Researcher: The target is a cupin domain from Actinomycetes: MSPTITIEPEAPLTDRINAFLPAQGSFEVQHDQEGKTHDWHRHSIDETLFVVDGVLNVFWLQDGEVHRHACGPNSKLQLPANTVHGSTAGEGGCVYLIAPEAGRTAETTFLPEAEHPAT

The starting minibinder has 92 residues: GEEEIRKLRDRKKYEFASALAELTPELRRLHKEAPAEEGDPVDFRIVFQDRPNGLGLPVYTVSLTVTAKLPSTRAKFMAAFDEFMAWLDANQ

Predicted complex (target, then binder):
Amino acid sequence: MSPTITIEPEAPLTDRINAFLPAQGSFEVQHDQEGKTHDWHRHSIDETLFVVDGVLNVFWLQDGEVHRHACGPNSKLQLPANTVHGSTAGEGGCVYLIAPEAGRTAETTFLPEAEHPAT
Amino acid sequence: GEEEIRKLRDRKKYEFASALAELTPELRRLHKEAPAEEGDPVDFRIVFQDRPNGLGLPVYTVSLTVTAKLPSTRAKFMAAFDEFMAWLDANQ
Repeated sequence: MSPTITIEPEAPLTDRINAFLPAQGSFEVQHDQEGKTHDWHRHSIDETLFVVDGVLNVFWLQDGEVHRHACGPNSKLQLPANTVHGSTAGEGGCVYLIAPEAGRTAETTFLPEAEHPAT
Repeated sequence: GEEEIRKLRDRKKYEFASALAELTPELRRLHKEAPAEEGDPVDFRIVFQDRPNGLGLPVYTVSLTVTAKLPSTRAKFMAAFDEFMAWLDANQ
């Protein structure tokens, strides 16, 4: 499966965030300063990103070719597990949401207590 | 029953979305207002760790990480975050 980028419908920010957030499960809010680069890397799990403000310039490797996309507000990015990719925040920086393994697994609701070290 | 829990979960989710829609622009505004002469670039990351209760409703452990060169910059972000946490404690 390859990365997909869709533009979500226009709506007040609350409604856009609510549509993105999982019914159950962890998520993150991330702000990258202008030019912040997350160099080429991969994740062992699927992730979904949603750009709230600014531009996240995403690049990824697919079939030996580098693809690039400037993800502005309302961009929903689905990154399949093991996709080699990176990003660079555009002018003024950007804010985006991240939900790993969105939606389906949380509905099994044995309510995993994935512990992060920070409290 | 199940319908009541689902409605409560949906309401809680919407309340979180609303709180995020208020917090996120405020934190970004603080970043944009940092003095240019200080050149203090800021990254921040807020992690919402899901800790469901016995009713299956989301309850979050929330943490903030701020990367900035100046302690004063970090303090401004922490102050805004502390206000959000006070709201969250009152509404979770």

Where do they meet?

Modeller: The binder's first strand pairs with the target strand running from S26 to H31. Its first helix lies over target L13, T14, I17, N18 and L21 and reaches D53 and V95. All structures and effects here come from computational prediction, with nothing measured in a lab.

Researcher: With the starting design as the reference, what does R28P do?

Modeller: Binder R28, in the helix, forms a salt bridge with target D53, touches V95, and hydrogen-bonds to target H31 and the G92 and G93 backbone. The mutation is predicted to weaken binding greatly. Proline holds no steady contact and the binder sits differently, probably because proline disrupts the helix.

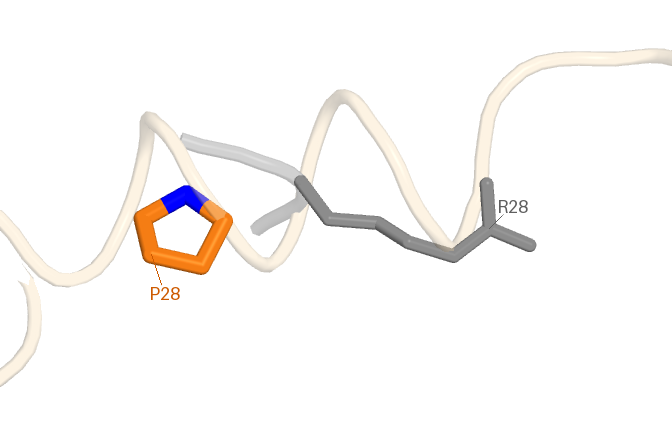
R28P, with the old binder overlaid on the new pose, shows the old side chain in gray and the new in orange, while target residues, elsewhere blue, are too distant to appear. These views use one predicted model apiece and draw its polar contacts as dashes; only those that persist from model to model count as bonds in the text.

Researcher: What about I46Y?

Modeller: Binder I46 pairs its backbone with target V29 and rests against it. Computed binding goes down sharply. The mutant cannot be placed reliably, so it is only an inference that tyrosine is too bulky here.

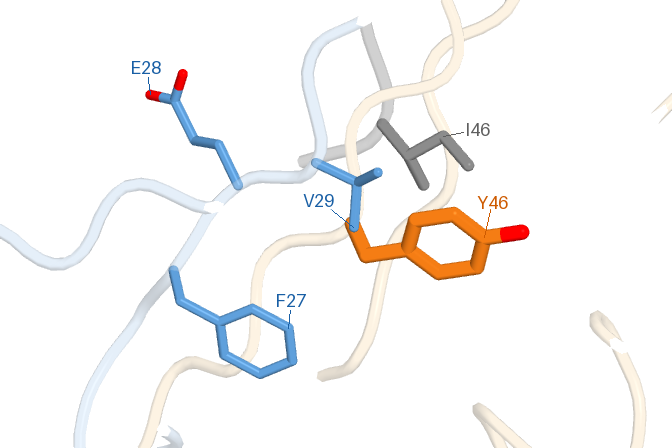
I46Y is overlaid on the earlier pose beside target F27, E28 and V29.

Researcher: And D50A?

Modeller: Binder D50, in the strand, hydrogen-bonds with target G25 and S26. Computed binding goes up, and this mutant becomes the reference. A50 pairs backbone to backbone with G25, while binder Q49 and P52 gain contacts with target S26 and Q24, though some packing elsewhere is lost. Removing the carboxylate may let this end of the strand settle better.

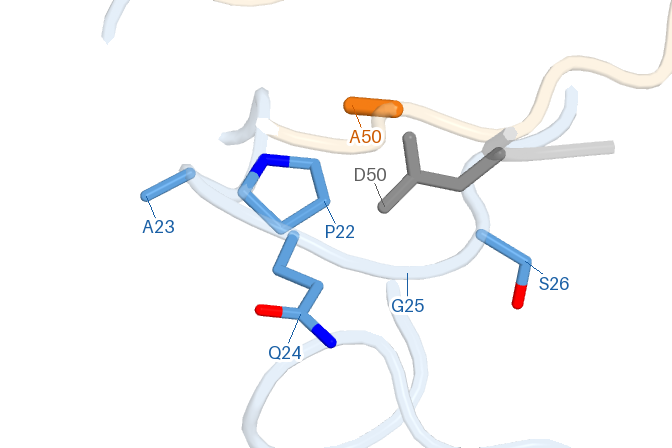
D50A is shown with target P22 through S26.

Researcher: How does A17R fare?

Modeller: Binder A17 nestles against I17 and N18 of the target helix. Arginine is predicted to weaken binding severely. It hydrogen-bonds to N18, but the I17 contact goes, and binder K13 and Y14 lose target N18 and T14 respectively. The long side chain probably wedges the helices apart.

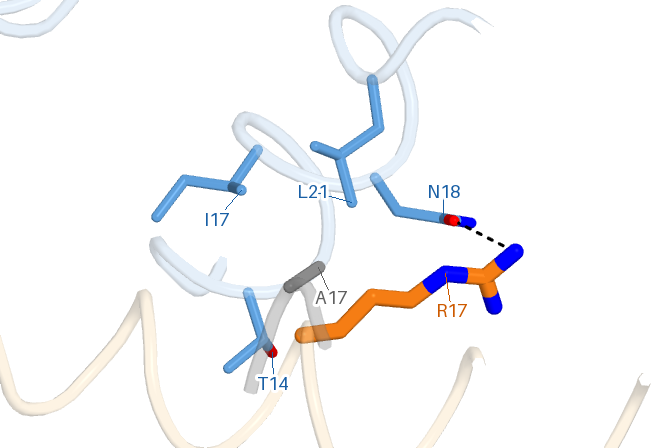
A17R is shown with target T14, I17, N18 and L21.

Researcher: What happens with F48V?

Modeller: Binder F48 pairs its backbone with target F27, and its ring touches L21, P22 and F27. The mutation is predicted to strengthen binding greatly and joins D50A in the reference. Valine keeps the pairing and packing with F27, and binder A50 now touches target Q24. The ring may have crowded the target loop, and valine also suits a strand.

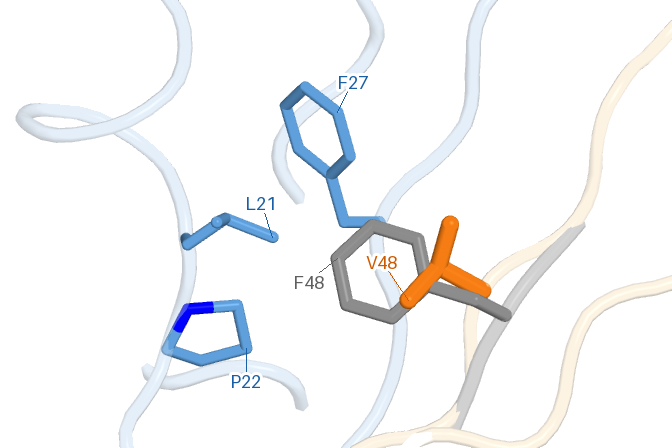
F48V is shown with target L21, P22 and F27.

Researcher: And Q49Y next door?

Modeller: Binder Q49 touches and hydrogen-bonds to target S26. Computed binding is about the same, so Q49 stays. Tyrosine lies against target G25 instead, suggesting that the hydrogen bond is dispensable.

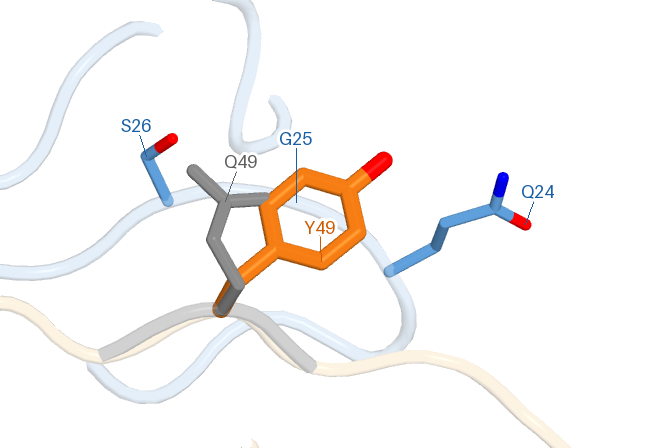
Q49Y is shown with target Q24, G25 and S26.

Researcher: What does A21V do in the helix?

Modeller: Binder A21 sits against target L13 and T14. Predicted binding hardly moves, and the reference stands. Valine keeps both contacts. Binder L27 and L30 gain packing while L20 and T24 lose some, changes that may cancel.

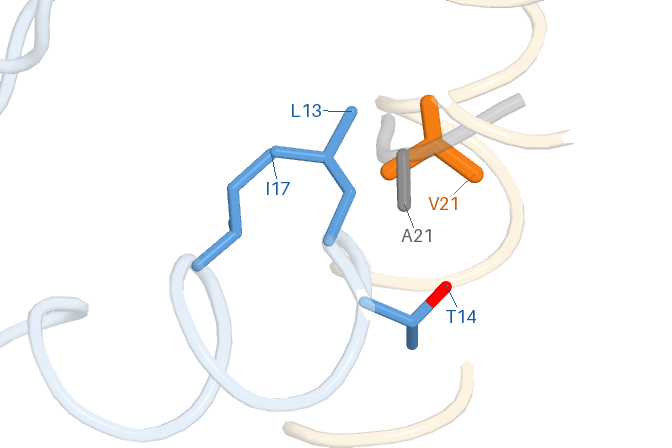
A21V is shown with target L13, T14 and I17.

Researcher: How about A17G?

Modeller: The alanine's methyl group meets target I17 and N18. Without it, computed binding holds level, and A17 is kept. Glycine only grazes the target, and binder Y14 loses its contacts with target D15 and N18. Being small seems to matter more here than the methyl's packing.

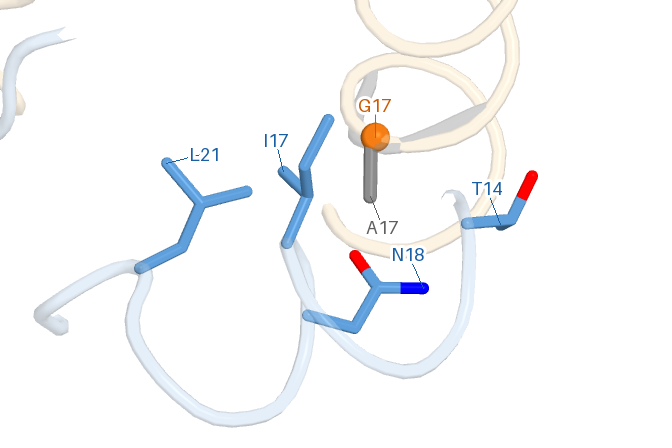
A17G is shown with target T14, I17, N18 and L21.

Researcher: And F16M?

Modeller: Binder F16, in the helix, leans on target L21. No real change in binding is predicted, so F16 remains. Methionine reaches the same leucine and plausibly supplies a similar nonpolar surface.

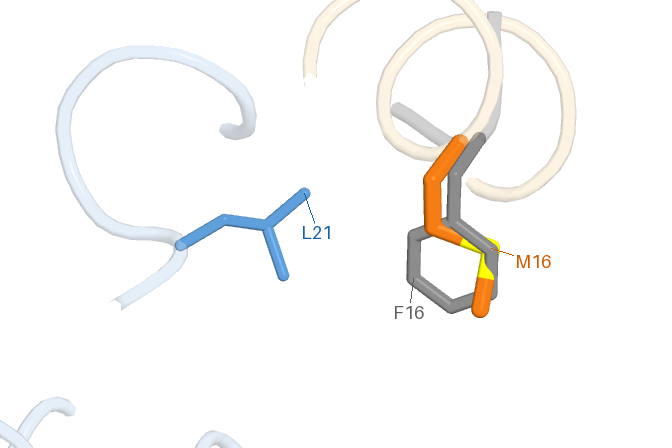
F16M is shown with target L21.

Researcher: What about V42H, where the strand begins?

Modeller: Binder V42 hydrogen-bonds through its backbone to target H31. Computed binding is similar, and valine stays. The histidine's backbone bonds to target Q33 instead. Since both use the main chain, the side chain may matter little.

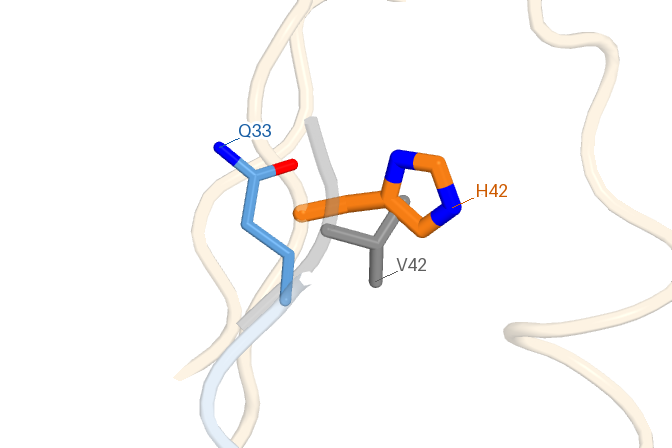
V42H is shown with target Q33.

Researcher: How does R28Q compare?

Modeller: Binder R28 ties together target H31, D53, G92, G93 and V95. Predicted binding is essentially unchanged, as is the reference. Glutamine hydrogen-bonds to D53 and touches V95, although the salt bridges from binder R28 and K32 to D53 both vanish. A neutral hydrogen bond apparently suffices.

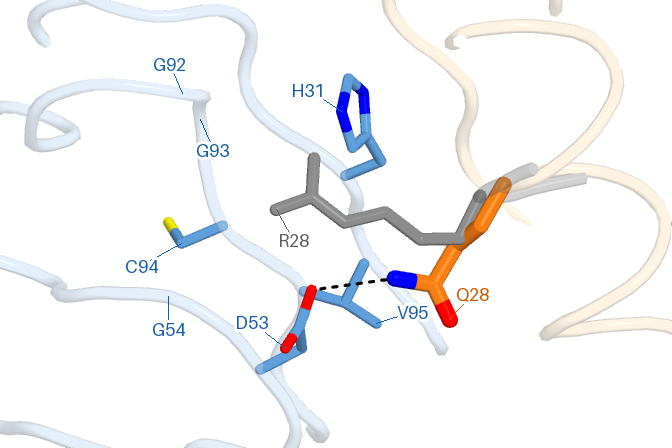
R28Q is shown with target residues including H31, D53 and V95.

Researcher: And S18E?

Modeller: Binder S18, in the helix, only brushes target T14. Computed binding stays level, and serine is retained. Glutamate is similarly peripheral, which probably explains why its charge has little effect.

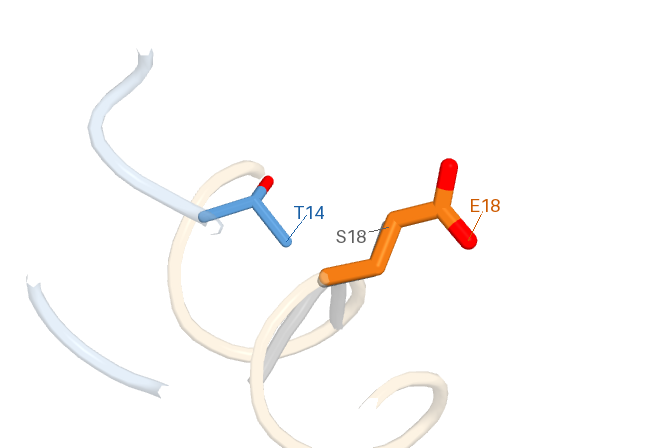
S18E is shown with target T14.

Researcher: What does R28Y do?

Modeller: It replaces the arginine that bridges to target D53 and bonds to the G92 and G93 backbone. Binding is predicted to be comparable, so R28 stays. Tyrosine lies against target H31, D53 and V95 and hydrogen-bonds to D53, while binder K32 loses its salt bridge. Again, positive charge looks optional.

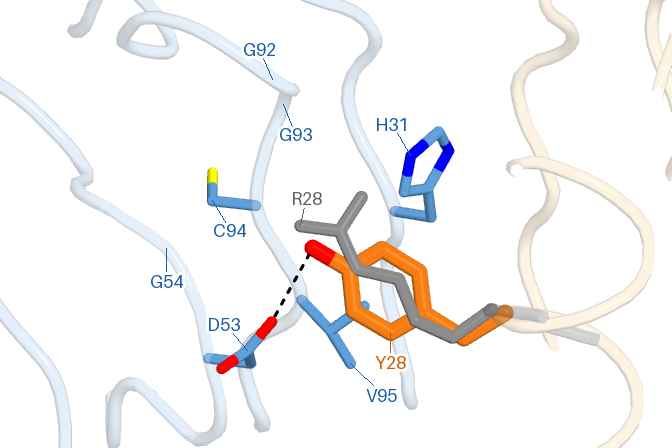
R28Y is shown with target residues including H31, D53 and V95.

Researcher: And R45I, in the strand?

Modeller: Binder R45 forms a salt bridge with target E28 and touches Q30. Computed binding barely shifts, leaving the reference as it is. Isoleucine contacts both residues, and its packing and preference for strands may offset the lost charge pair.

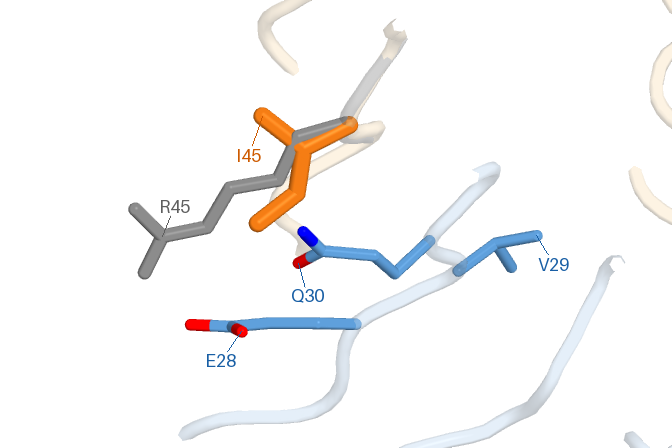
R45I is shown with target E28, V29 and Q30.

Researcher: How does Q49I fare?

Modeller: It removes the amide that hydrogen-bonds to target S26. Predicted binding is much the same, and the mutation is not kept. Isoleucine still rests on S26, so that bond probably adds little.

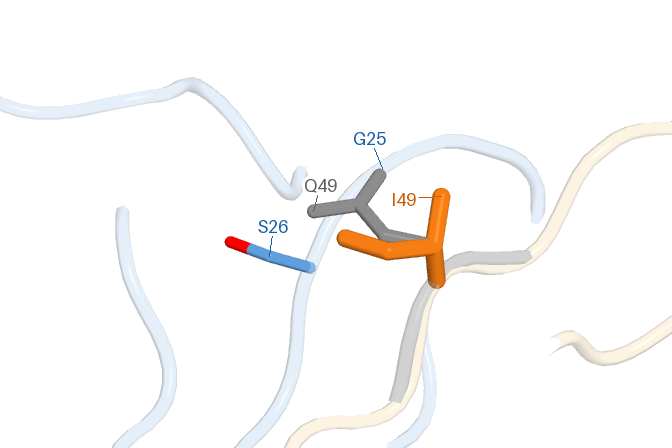
Q49I is shown with target G25 and S26.

Researcher: What about A21L?

Modeller: The alanine touches target L13 and T14. Computed binding shows no clear change, so A21 remains. Leucine also reaches target I17, but binder L20 loses that contact, and others shift along the helix. The extra bulk seems to be absorbed without net gain.

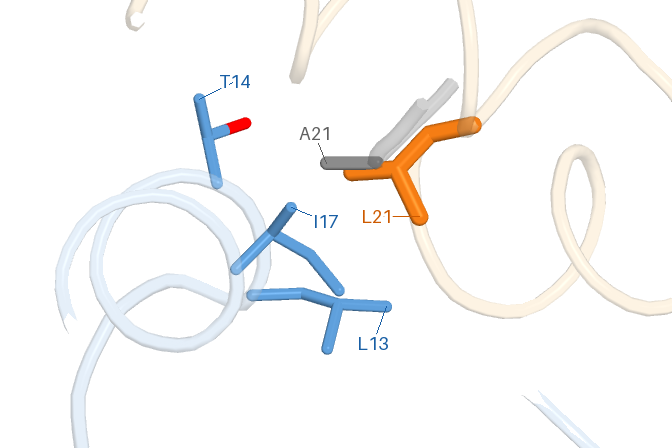
A21L is shown with target L13, T14 and I17.

Researcher: And Q49L?

Modeller: The glutamine's partner is target S26, through packing and a hydrogen bond. The predicted effect on binding is neutral, and Q49 stays. Leucine keeps only the packing, consistent with a tolerant position.

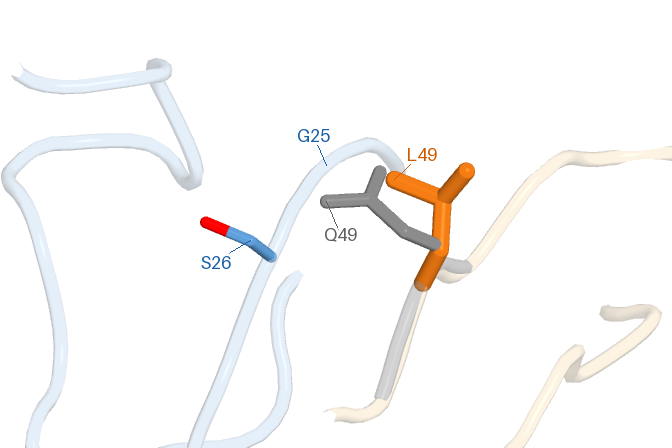
Q49L is shown with target G25 and S26.

Researcher: What happens with V48A?

Modeller: Binder V48 meets target F27 with both backbone and side chain. Computed binding is about level, and valine is retained. Alanine keeps just the backbone pairing, suggesting that F48V helps mainly by removing the ring.

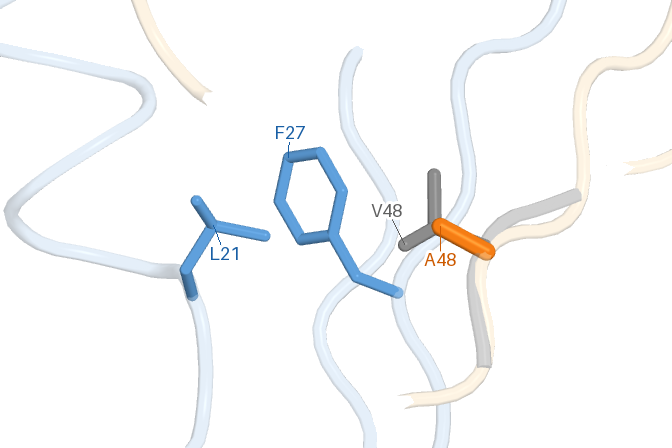
V48A is shown with target L21 and F27.

Researcher: And A50S?

Modeller: Binder A50 touches target Q24 and pairs with G25. Predicted binding holds steady, so alanine stays. Serine preserves the pairing and trades the Q24 contact for a hydrogen bond to the target A23 backbone, apparently an even exchange.

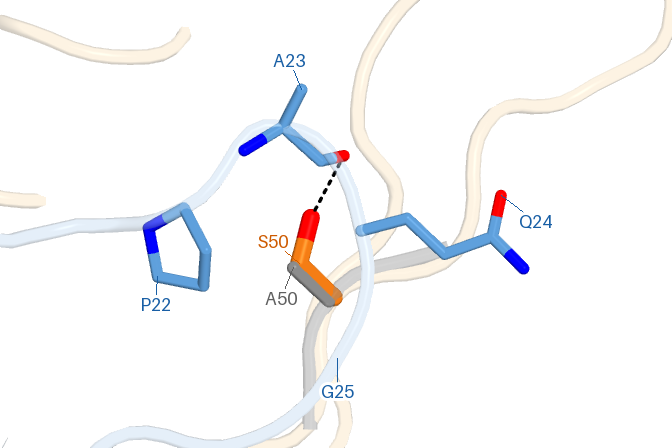
A50S is shown with target P22 through G25.

Researcher: Which design comes out best overall?

Modeller: The one carrying D50A and F48V, predicted to bind far more strongly than the start: GEEEIRKLRDRKKYEFASALAELTPELRRLHKEAPAEEGDPVDFRIVVQARPNGLGLPVYTVSLTVTAKLPSTRAKFMAAFDEFMAWLDANQ

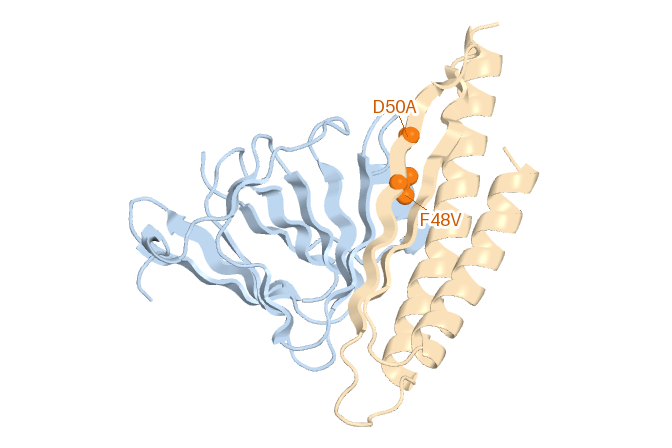
The whole complex shows the target in pale blue and the binder in pale orange, with the changed side chains, V48 and A50, as orange spheres.

Researcher: So what does this target want from a binder?

Modeller: The predictions favor a strand whose positions 44, 46, 48 and 50 pair with the backbone of target H31, V29, F27 and G25. They favor isoleucine over tyrosine at binder position 46, valine or alanine over phenylalanine at 48, and small, neutral alanine or serine over aspartate at 50.

Beside that strand, they favor an unbroken helix covering the target's nonpolar patch, with a small residue at binder position 17 and L20 against target I17, F27 and V29. Binder position 28 accepts arginine, glutamine or tyrosine, each reaching target D53 and V95. Positions 16, 18, 21, 42, 45 and 49 tolerate the substitutions tried. The changes to avoid, by these predictions, are proline at 28 and large side chains at 17, 46 and 48.